# Notebook: a two-helix face against a salmonid CARD domain

The target is a CARD domain-containing protein from Salmonidae; the sequence may cover only one domain of it.

Target sequence: MKRLSCVSTPSSVPHPANTSIPTGQGFINKHRMDLEMRLGLLQPILMCLHHQRVLKDQEREEVVSQPTKTKQIQTLLDMVVKKGARAQDHFYRALKEADPYLVEDLEEKTSCPEQAGV

Starting binder, a 91-residue minibinder: GRARKERYLRRANRTASNFQRVVRRVIRRLRRRGGPRGERGIRRAYRIKRVANNALDDYLYAYQEREDVSDEFRRFLRIMRRLKRRARRAA

Co-folded model of the target and the binder:
Amino acid sequence: MKRLSCVSTPSSVPHPANTSIPTGQGFINKHRMDLEMRLGLLQPILMCLHHQRVLKDQEREEVVSQPTKTKQIQTLLDMVVKKGARAQDHFYRALKEADPYLVEDLEEKTSCPEQAGV
Amino acid sequence: GRARKERYLRRANRTASNFQRVVRRVIRRLRRRGGPRGERGIRRAYRIKRVANNALDDYLYAYQEREDVSDEFRRFLRIMRRLKRRARRAA
């Protein structure tokens, strides 16, 4: 018995390189206010960013040491924006996994609202 | 062991996903209603979602720190079920 290769992972996306379509860099700046109001899941995002070596231990500690969730979110977003495009792409991916409906909602603002039948 | 803990993590993720689906449905209904009542309802639903996310964060913090998280997971489940009912009533 062997593992199916179609189960392992398609590691590449079907669209062009990320430099021509900055997935994460514009997302934070465009949706900053909504993220501060609606983002509440920090631990999954922090775990992912630490695993991807976007955040060091000291930076994670700085975020969680903030006295309120709102300040923790603000501190995280500021750090990610400052770190550049790769960090912002990893943040976008981590958020999409943690709260996919938030991401869907923010990205769908220019499309038809609610579709019937699904 | 590690397999048992991973099962608790998968269950927590499923619980959070179910909650997110409920809140998404509630918010969509409130947007169709519109007006000041719709807007107030949406703000209330987001507050409920924020509280639920805090409960998940508390559980995930305990998950990283402890070998046995059964009590923390049970507390998490109880909180999430209550918040899911409150979210449904917000519409």
């Amino acid at each position: 018995m062997k593992r199916l290769s179609c189960v392992s992972t398609p590691s590449s996306v079907p669209h062009p390189a990320n430099t021509s379509i900055p997935t994460g860099q514009g997302f934070i700046n465009k949706h900053r206010m909504d993220l501060e109001m609606r983002l509440g899941l920090l631990q999954p995002i922090l775990m992912c960013l630490h695993h991807q070596r976007v955040l060091k231990d000291q930076e994670r500690e700085e975020v969680v040491s903030q006295p309120t969730k709102t300040k923790q979110i603000q501190t995280l977003l500021d750090m990610v924006v400052k770190k550049g495009a790769r960090a912002q792409d990893h943040f976008y991916r981590a958020l999409k996994e943690a709260d996919p409906y938030l991401v869907e909602d923010l990205e769908e603002k220019t499309s038809c609202p609610e579709q019937a039948g699904v | 062991g590690r397999a048992r803990k991973e099962r608790y993590l998968r269950r927590a993720n499923r619980t959070a996903s179910n909650f997110q689906r409920v809140v998404r449905r509630v918010i969509r209904r409130l947007r169709r209603r519109g007006g000041p009542r719709g807007e107030r309802g949406i703000r209330r639903a987001y507050r409920i979602k924020r509280v639920a996310n805090n409960a998940l964060d508390d559980y995930l913090y305990a998950y990283q720190e402890r070998e046995d998280v059964s009590d923390e997971f049970r507390r998490f489940l109880r909180i999430m079920r209550r918040l899911k009912r409150r979210a449904r009533r917000a519409a």

All structures, contacts and binding outcomes here are computed with a model; none is measured in the lab.

The modelled site on the target is a groove-like mix of surfaces. One part, M37 to M47, offers greasy side chains and exposed backbone, with K69 close by. The other, E97 to D105, carries acidic D99, E104 and D105 around the aromatic ring of Y101. The binder covers them with two helices. On helix 1, Q20, R24 and R31 face the acidic part. On helix 2, Y46, K49, R50, N53, L56, D57, L60 and Q64 run along the rest. Each design below is compared with the baseline, the best design so far.

## 1. N53D

The swap N53D, on helix 2 of the binder, is predicted to improve binding by a large margin, and it becomes the baseline. N53 rests against the target's G40 and L41, and D53 does the same. The new negative charge sits near the target's D99, which should be unfavorable, so the direct contacts don't explain the gain. Elsewhere, the binder's R50 picks up contacts with R38 and the backbone of L39, while Q20 loses its H-bond to the backbone of A98.

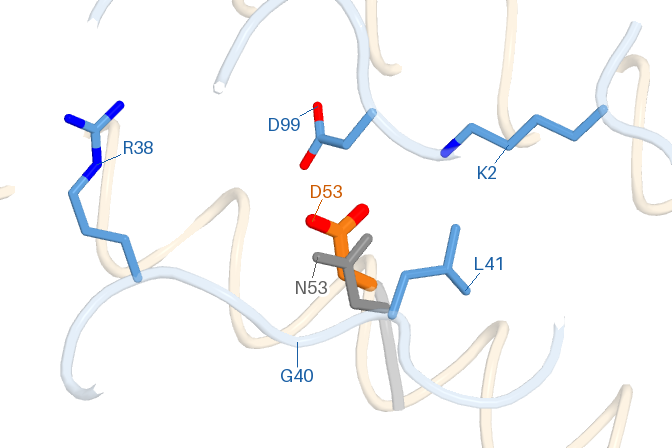
Close-up of N53D with target residues K2, R38, G40, L41 and D99; the old side chain is gray, the new one orange and the target blue. Dashes in these pictures mark polar contacts in a single prediction; a bond that most other predictions lack is treated as absent in the text.

## 2. N13Y + D53V + Y61H

With N13Y, D53V and Y61H together, the design is a far poorer predicted binder, and the baseline stays. In the baseline, N13 has no steady contact, D53 lies against G40 and L41, and Y61 covers the target's Q43. The model finds no dependable placement for the new version, so only the old contacts can be read. Losing the charge at 53 or the larger ring at 61 may each contribute; the trial can't separate them.

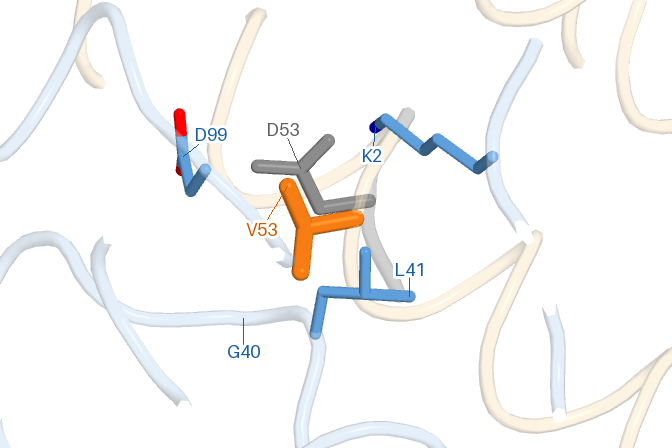
Close-up of D53V, laid onto the earlier design's pose, with target residues K2, G40, L41 and D99.

## 3. N13T + R31F + N54F

The predicted effect of N13T, R31F and N54F combined is strongly negative, so the baseline is unchanged. R31, on helix 1, forms a salt bridge with the target's D105, and N54, on helix 2, lies against K69. N13 touches nothing steadily. Again no reliable pose emerges. A likely factor is that phenylalanine at 31 can't pair with an acid, though the share of each swap is unknown.

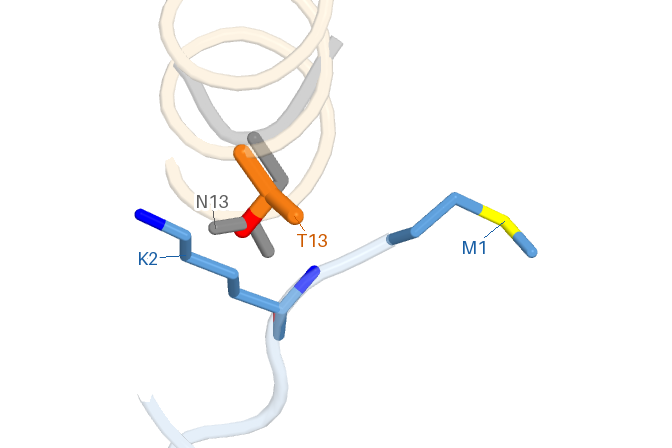
Close-up of N13T, laid onto the earlier design's pose, with target residues M1 and K2.

## 4. K49E + D57E + Y61K

This design carries K49E, D57E and Y61K, and binding is predicted to be much impaired. The baseline holds. K49 pairs with the target's D99; D57 forms a salt bridge with K69 and H-bonds to the backbone of L42 and Q43; Y61 covers Q43. The modelled complex is lost. K49E probably hurts by setting an acid against an acid, but three swaps came at once.

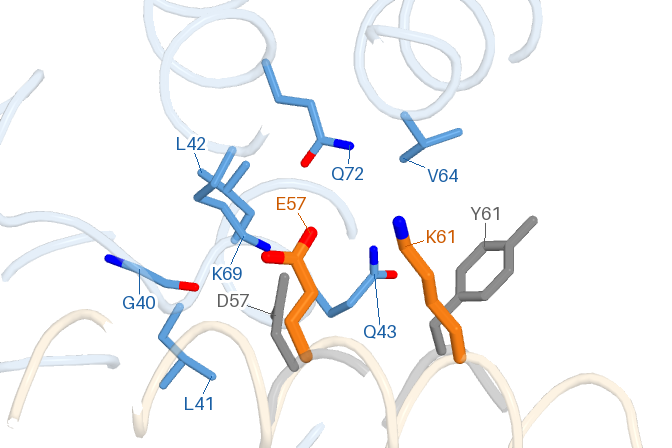
Close-up of D57E and Y61K, laid onto the earlier design's pose, with target residues G40, L41, L42, Q43, V64, K69 and Q72.

## 5. D57I

D57I, a single swap, makes a far poorer predicted binder, and the baseline remains. D57 is among the busiest binder residues: it lies against L41, L42 and Q43, H-bonds to the backbone of L42 and Q43, and pairs with K69. Isoleucine has neither charge nor a polar group in its side chain, so it can replace neither the H-bonds nor the salt bridge. That probably explains why no trustworthy pose is found.

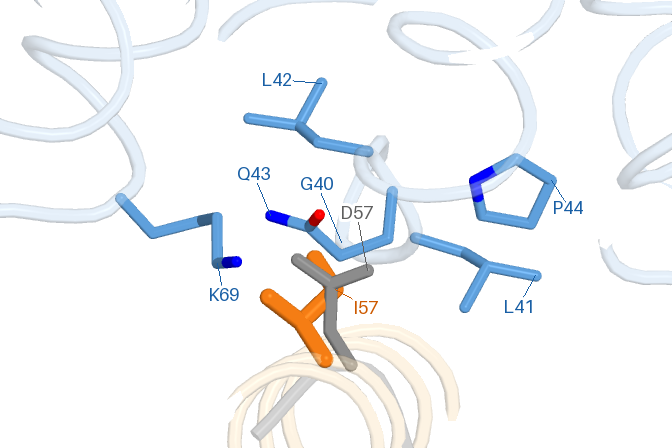
Close-up of D57I, laid onto the earlier design's pose, with target residues G40, L41, L42, Q43, P44 and K69.

## 6. D57N

At the same position, D57N is predicted to impair binding, plainly but less severely than isoleucine. The baseline stands. N57 keeps the H-bonds to the backbone of L42 and Q43 and adds one to G40. What goes is the salt bridge with K69, as expected for a neutral side chain, and this may account for the loss. R50 also gives up contacts with E36, M37 and R38, while Q20 regains its H-bond to A98.

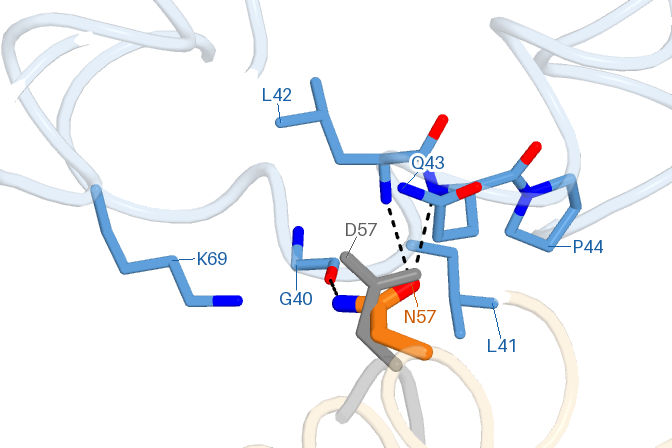
Close-up of D57N with target residues G40, L41, L42, Q43, P44 and K69.

## 7. K49R + N54Q + L56W

Combining K49R, N54Q and L56W gives a strongly negative predicted effect, and the baseline is kept. K49 pairs with D99, N54 lies against K69, and L56 nestles on the target's L41. K49R preserves the positive charge, so the trouble may lie more with the bulk of tryptophan at 56 or the longer side chain at 54. With no dependable pose, that stays a guess.

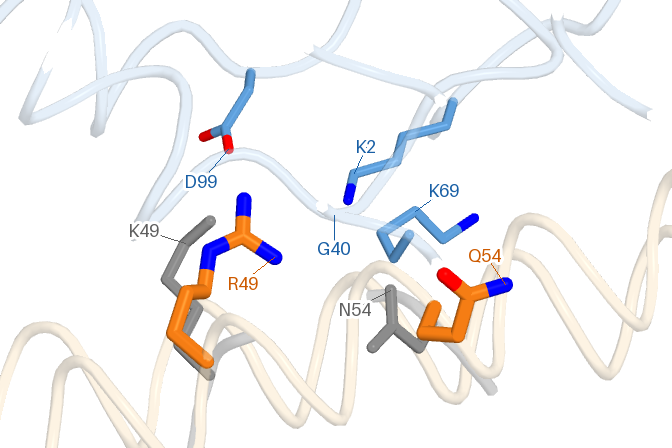
Close-up of K49R and N54Q, laid onto the earlier design's pose, with target residues K2, G40, K69 and D99.

## 8. L9F + Y63W + E65R

The trio L9F, Y63W and E65R is predicted to improve binding, and it is carried forward as the new baseline. Before, none of these binder residues has a steady target contact. Now F9 reaches L4 and M47, and W63 also covers M47, while R65 still touches nothing steadily. Large aromatic rings probably suit this greasy methionine, though the three swaps aren't separated. Q20, Y46 and Q64 gain H-bonds as well.

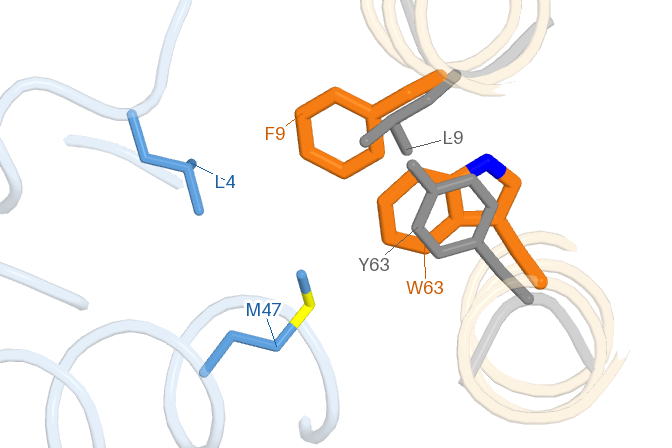
Close-up of L9F and Y63W, with the old binder laid onto the new pose, and target residues L4 and M47.

## 9. F9L + Y46F + R50K

F9L, Y46F and R50K together make a much poorer predicted binder; the baseline stays. L9 loses the contacts with L4 and M47. F46 still lies against R38, and touches Y101 and D105, but lacks the hydroxyl that H-bonds to R38 and D105. K50 keeps its H-bond to the backbone of M37 and loses the one to L39. Lost polar contacts and a smaller side chain at 9 could all contribute.

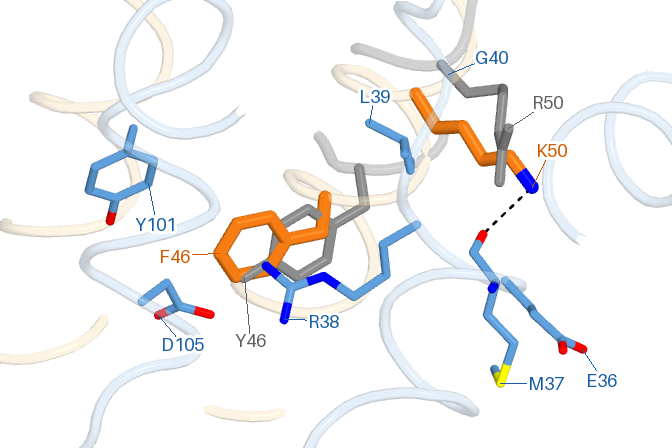
Close-up of R50K and Y46F with target residues E36, M37, R38, L39, G40, Y101 and D105.

## 10. N54S

For N54S alone, binding is predicted to be impaired, and the baseline is retained. N54 H-bonds to the target's K69; S54 makes only slight contact with K69 and G40. Serine is shorter, which probably weakens its reach. Q20 and Y46 also lose H-bonds, to A98 and R38, while R50 gains contacts with E36 and M37.

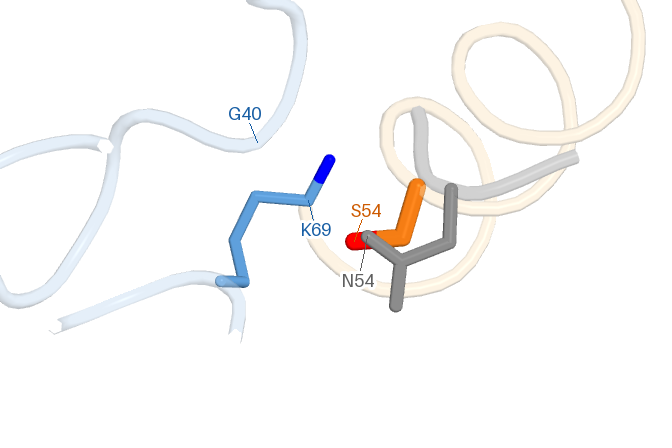
Close-up of N54S with target residues G40 and K69.

## 11. Y46W

Y46W leaves predicted binding about the same, so the baseline isn't replaced. Y46 H-bonds to R38 and D105; W46 gives those up and spreads over Y101, L102 and D105 instead. The broader aromatic surface may offset the missing H-bonds. R31 gains a salt bridge with E108, while F9 loses L4 and Q20 loses A98.

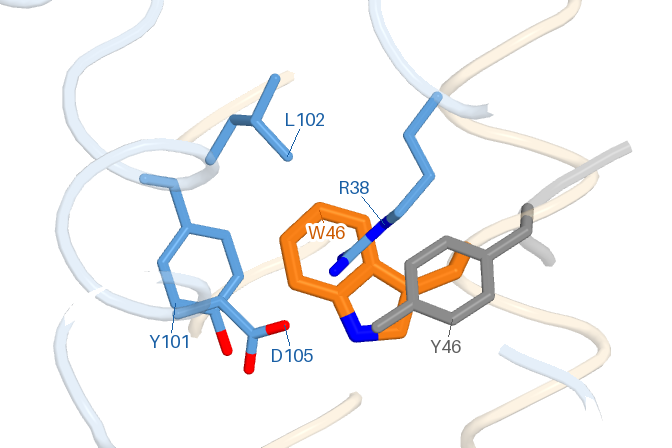
Close-up of Y46W with target residues R38, Y101, L102 and D105.

## 12. Y46F + L56A

The pair Y46F and L56A is a far poorer predicted binder, and the baseline holds. F46 still covers R38 but has no H-bond to R38 or D105. A56 makes only faint contact with L41, where L56 sat firmly. Alanine is probably too small to fill that spot, but the two swaps can't be told apart.

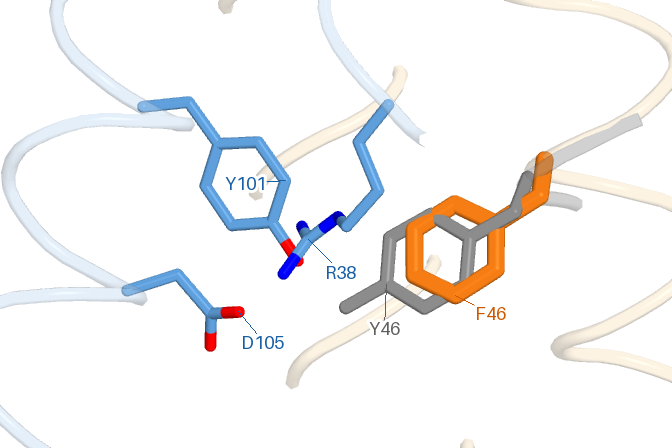
Close-up of Y46F with target residues R38, Y101 and D105.

## 13. R28K + L56Y

With R28K and L56Y, the predicted effect is negative, and the baseline stays. R28, on helix 1, pairs with the target's E104, whereas K28 has no steady contact. Y56 keeps L41 and adds P44. Since position 56 gains contact, the lost salt bridge at 28 may be what costs, but this is unproven.

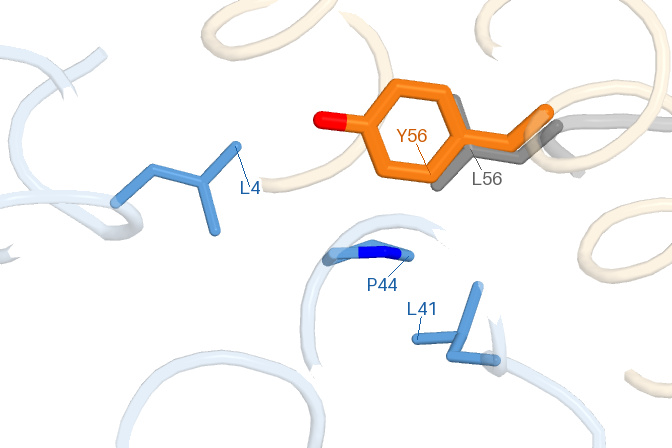
Close-up of L56Y with target residues L4, L41 and P44.

## 14. S17K + R24H

S17K and R24H, both on helix 1, together make a better predicted binder and the new baseline. S17 touches nothing steadily; K17 H-bonds to the backbone of E97. H24 stays against Y101 but drops the salt bridge with E104. The longer, polar lysine may more than repay that loss. L60 also reaches M47, and Y46 no longer lies against R38.

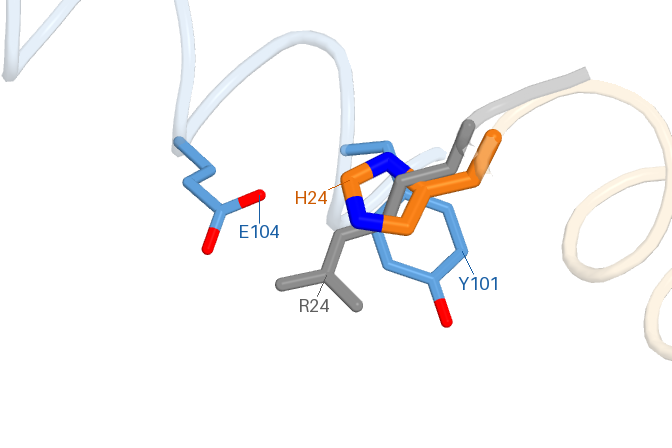
Close-up of R24H with target residues Y101 and E104.

## 15. R31K + D57N

R31K and D57N together leave predicted binding about level, and the baseline is kept. K31 only grazes D105, where R31 has a salt bridge. N57 holds its backbone H-bonds, adding G40, but loses the charge pairing with K69. Y46 also drops its H-bond to R38. The contacts don't explain why these losses cost so little here.

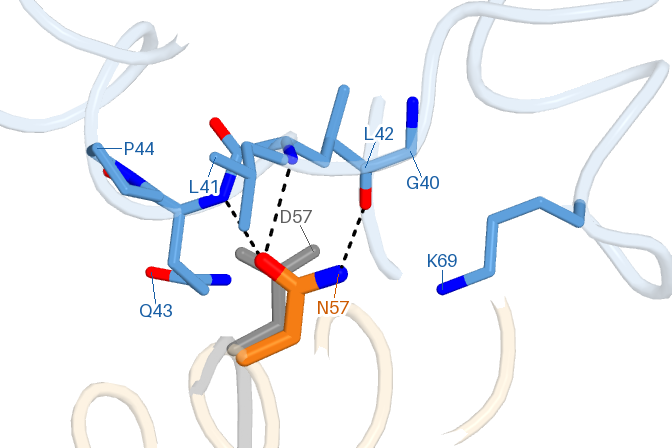
Close-up of D57N with target residues G40, L41, L42, Q43, P44 and K69.

## 16. F9I + K49R + L60Y

The combination of F9I, K49R and L60Y is predicted to impair binding badly; the baseline remains. R49 keeps the salt bridge with D99, and Y60 keeps Q43, P44 and M47. I9, however, loses M47, perhaps because it lacks the flat ring of phenylalanine. Nearby, Y61 loses Q43, and Q64 loses H-bonds to Q43 and R60.

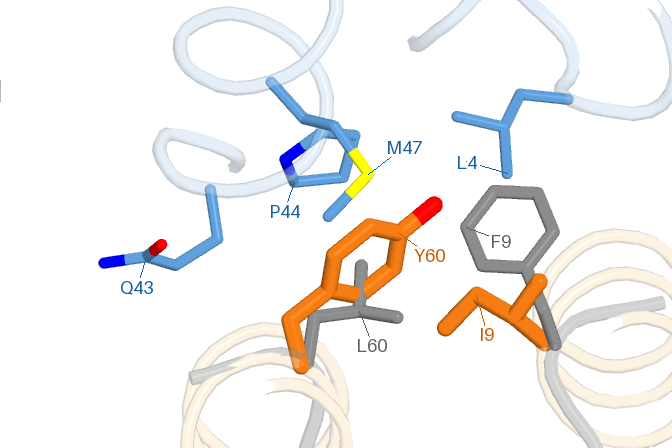
Close-up of L60Y and F9I with target residues L4, Q43, P44 and M47.

## 17. L56R + L60F

L56R and L60F make little difference to predicted binding, and the baseline stays. R56 lies against L41 and P44 and H-bonds to the backbone of A98. F60 keeps M47 but loses Q43 and P44. Gains at 56 may balance losses at 60.

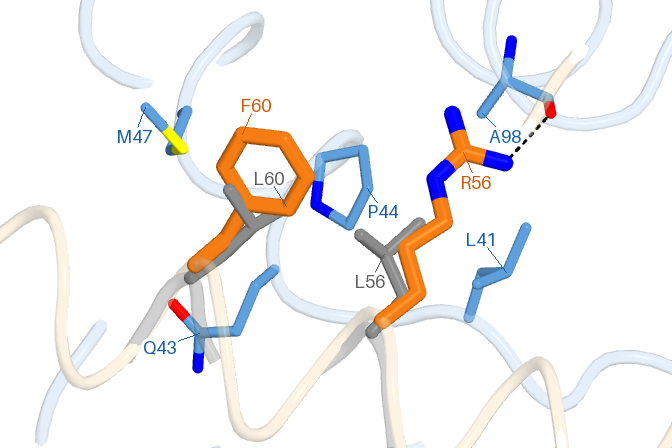
Close-up of L56R and L60F with target residues L41, Q43, P44, M47 and A98.

## The final design

The overall best is the baseline from S17K + R24H. It differs from the start by L9F, S17K, R24H, N53D, Y63W and E65R, and is a far better predicted binder than the start.

Final sequence: GRARKERYFRRANRTAKNFQRVVHRVIRRLRRRGGPRGERGIRRAYRIKRVADNALDDYLYAWQRREDVSDEFRRFLRIMRRLKRRARRAA

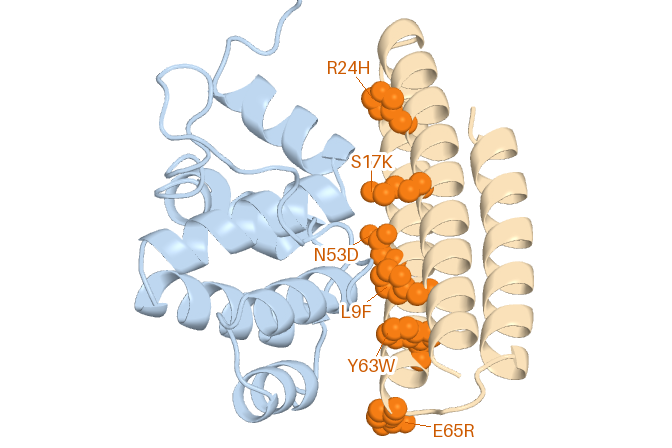
The whole final complex, target pale blue and binder pale orange, with side chains that differ from the start as orange spheres.

## What this target wants from a binder

The predictions favor a binder whose second helix carries most of the interface. Position 57 has the clearest evidence: aspartate serves the backbone of L42 and Q43 and pairs with K69. Isoleucine fails there alone; asparagine is worse alone, yet about level when joined with R31K. At 53, aspartate beats asparagine, for reasons the contacts leave open. At 54, asparagine is preferred to serine.

Facing the acidic patch, positive side chains make sense at 49 and 31, and an acid at 49 is best avoided. Position 46 seems to want a large aromatic: tyrosine and tryptophan do about equally well, while phenylalanine appears only in much poorer combinations. Near M47, aromatic rings at 9 and 63 look helpful, and both designs that return 9 to an aliphatic side chain fare far worse, though always alongside other swaps.

Position 56 should keep good contact with L41. Leucine is the safe choice, arginine is tolerated alongside L60F, and alanine is a risk. On helix 1, a lysine at 17 reaching the backbone of E97 is promising, but it was only tried with R24H.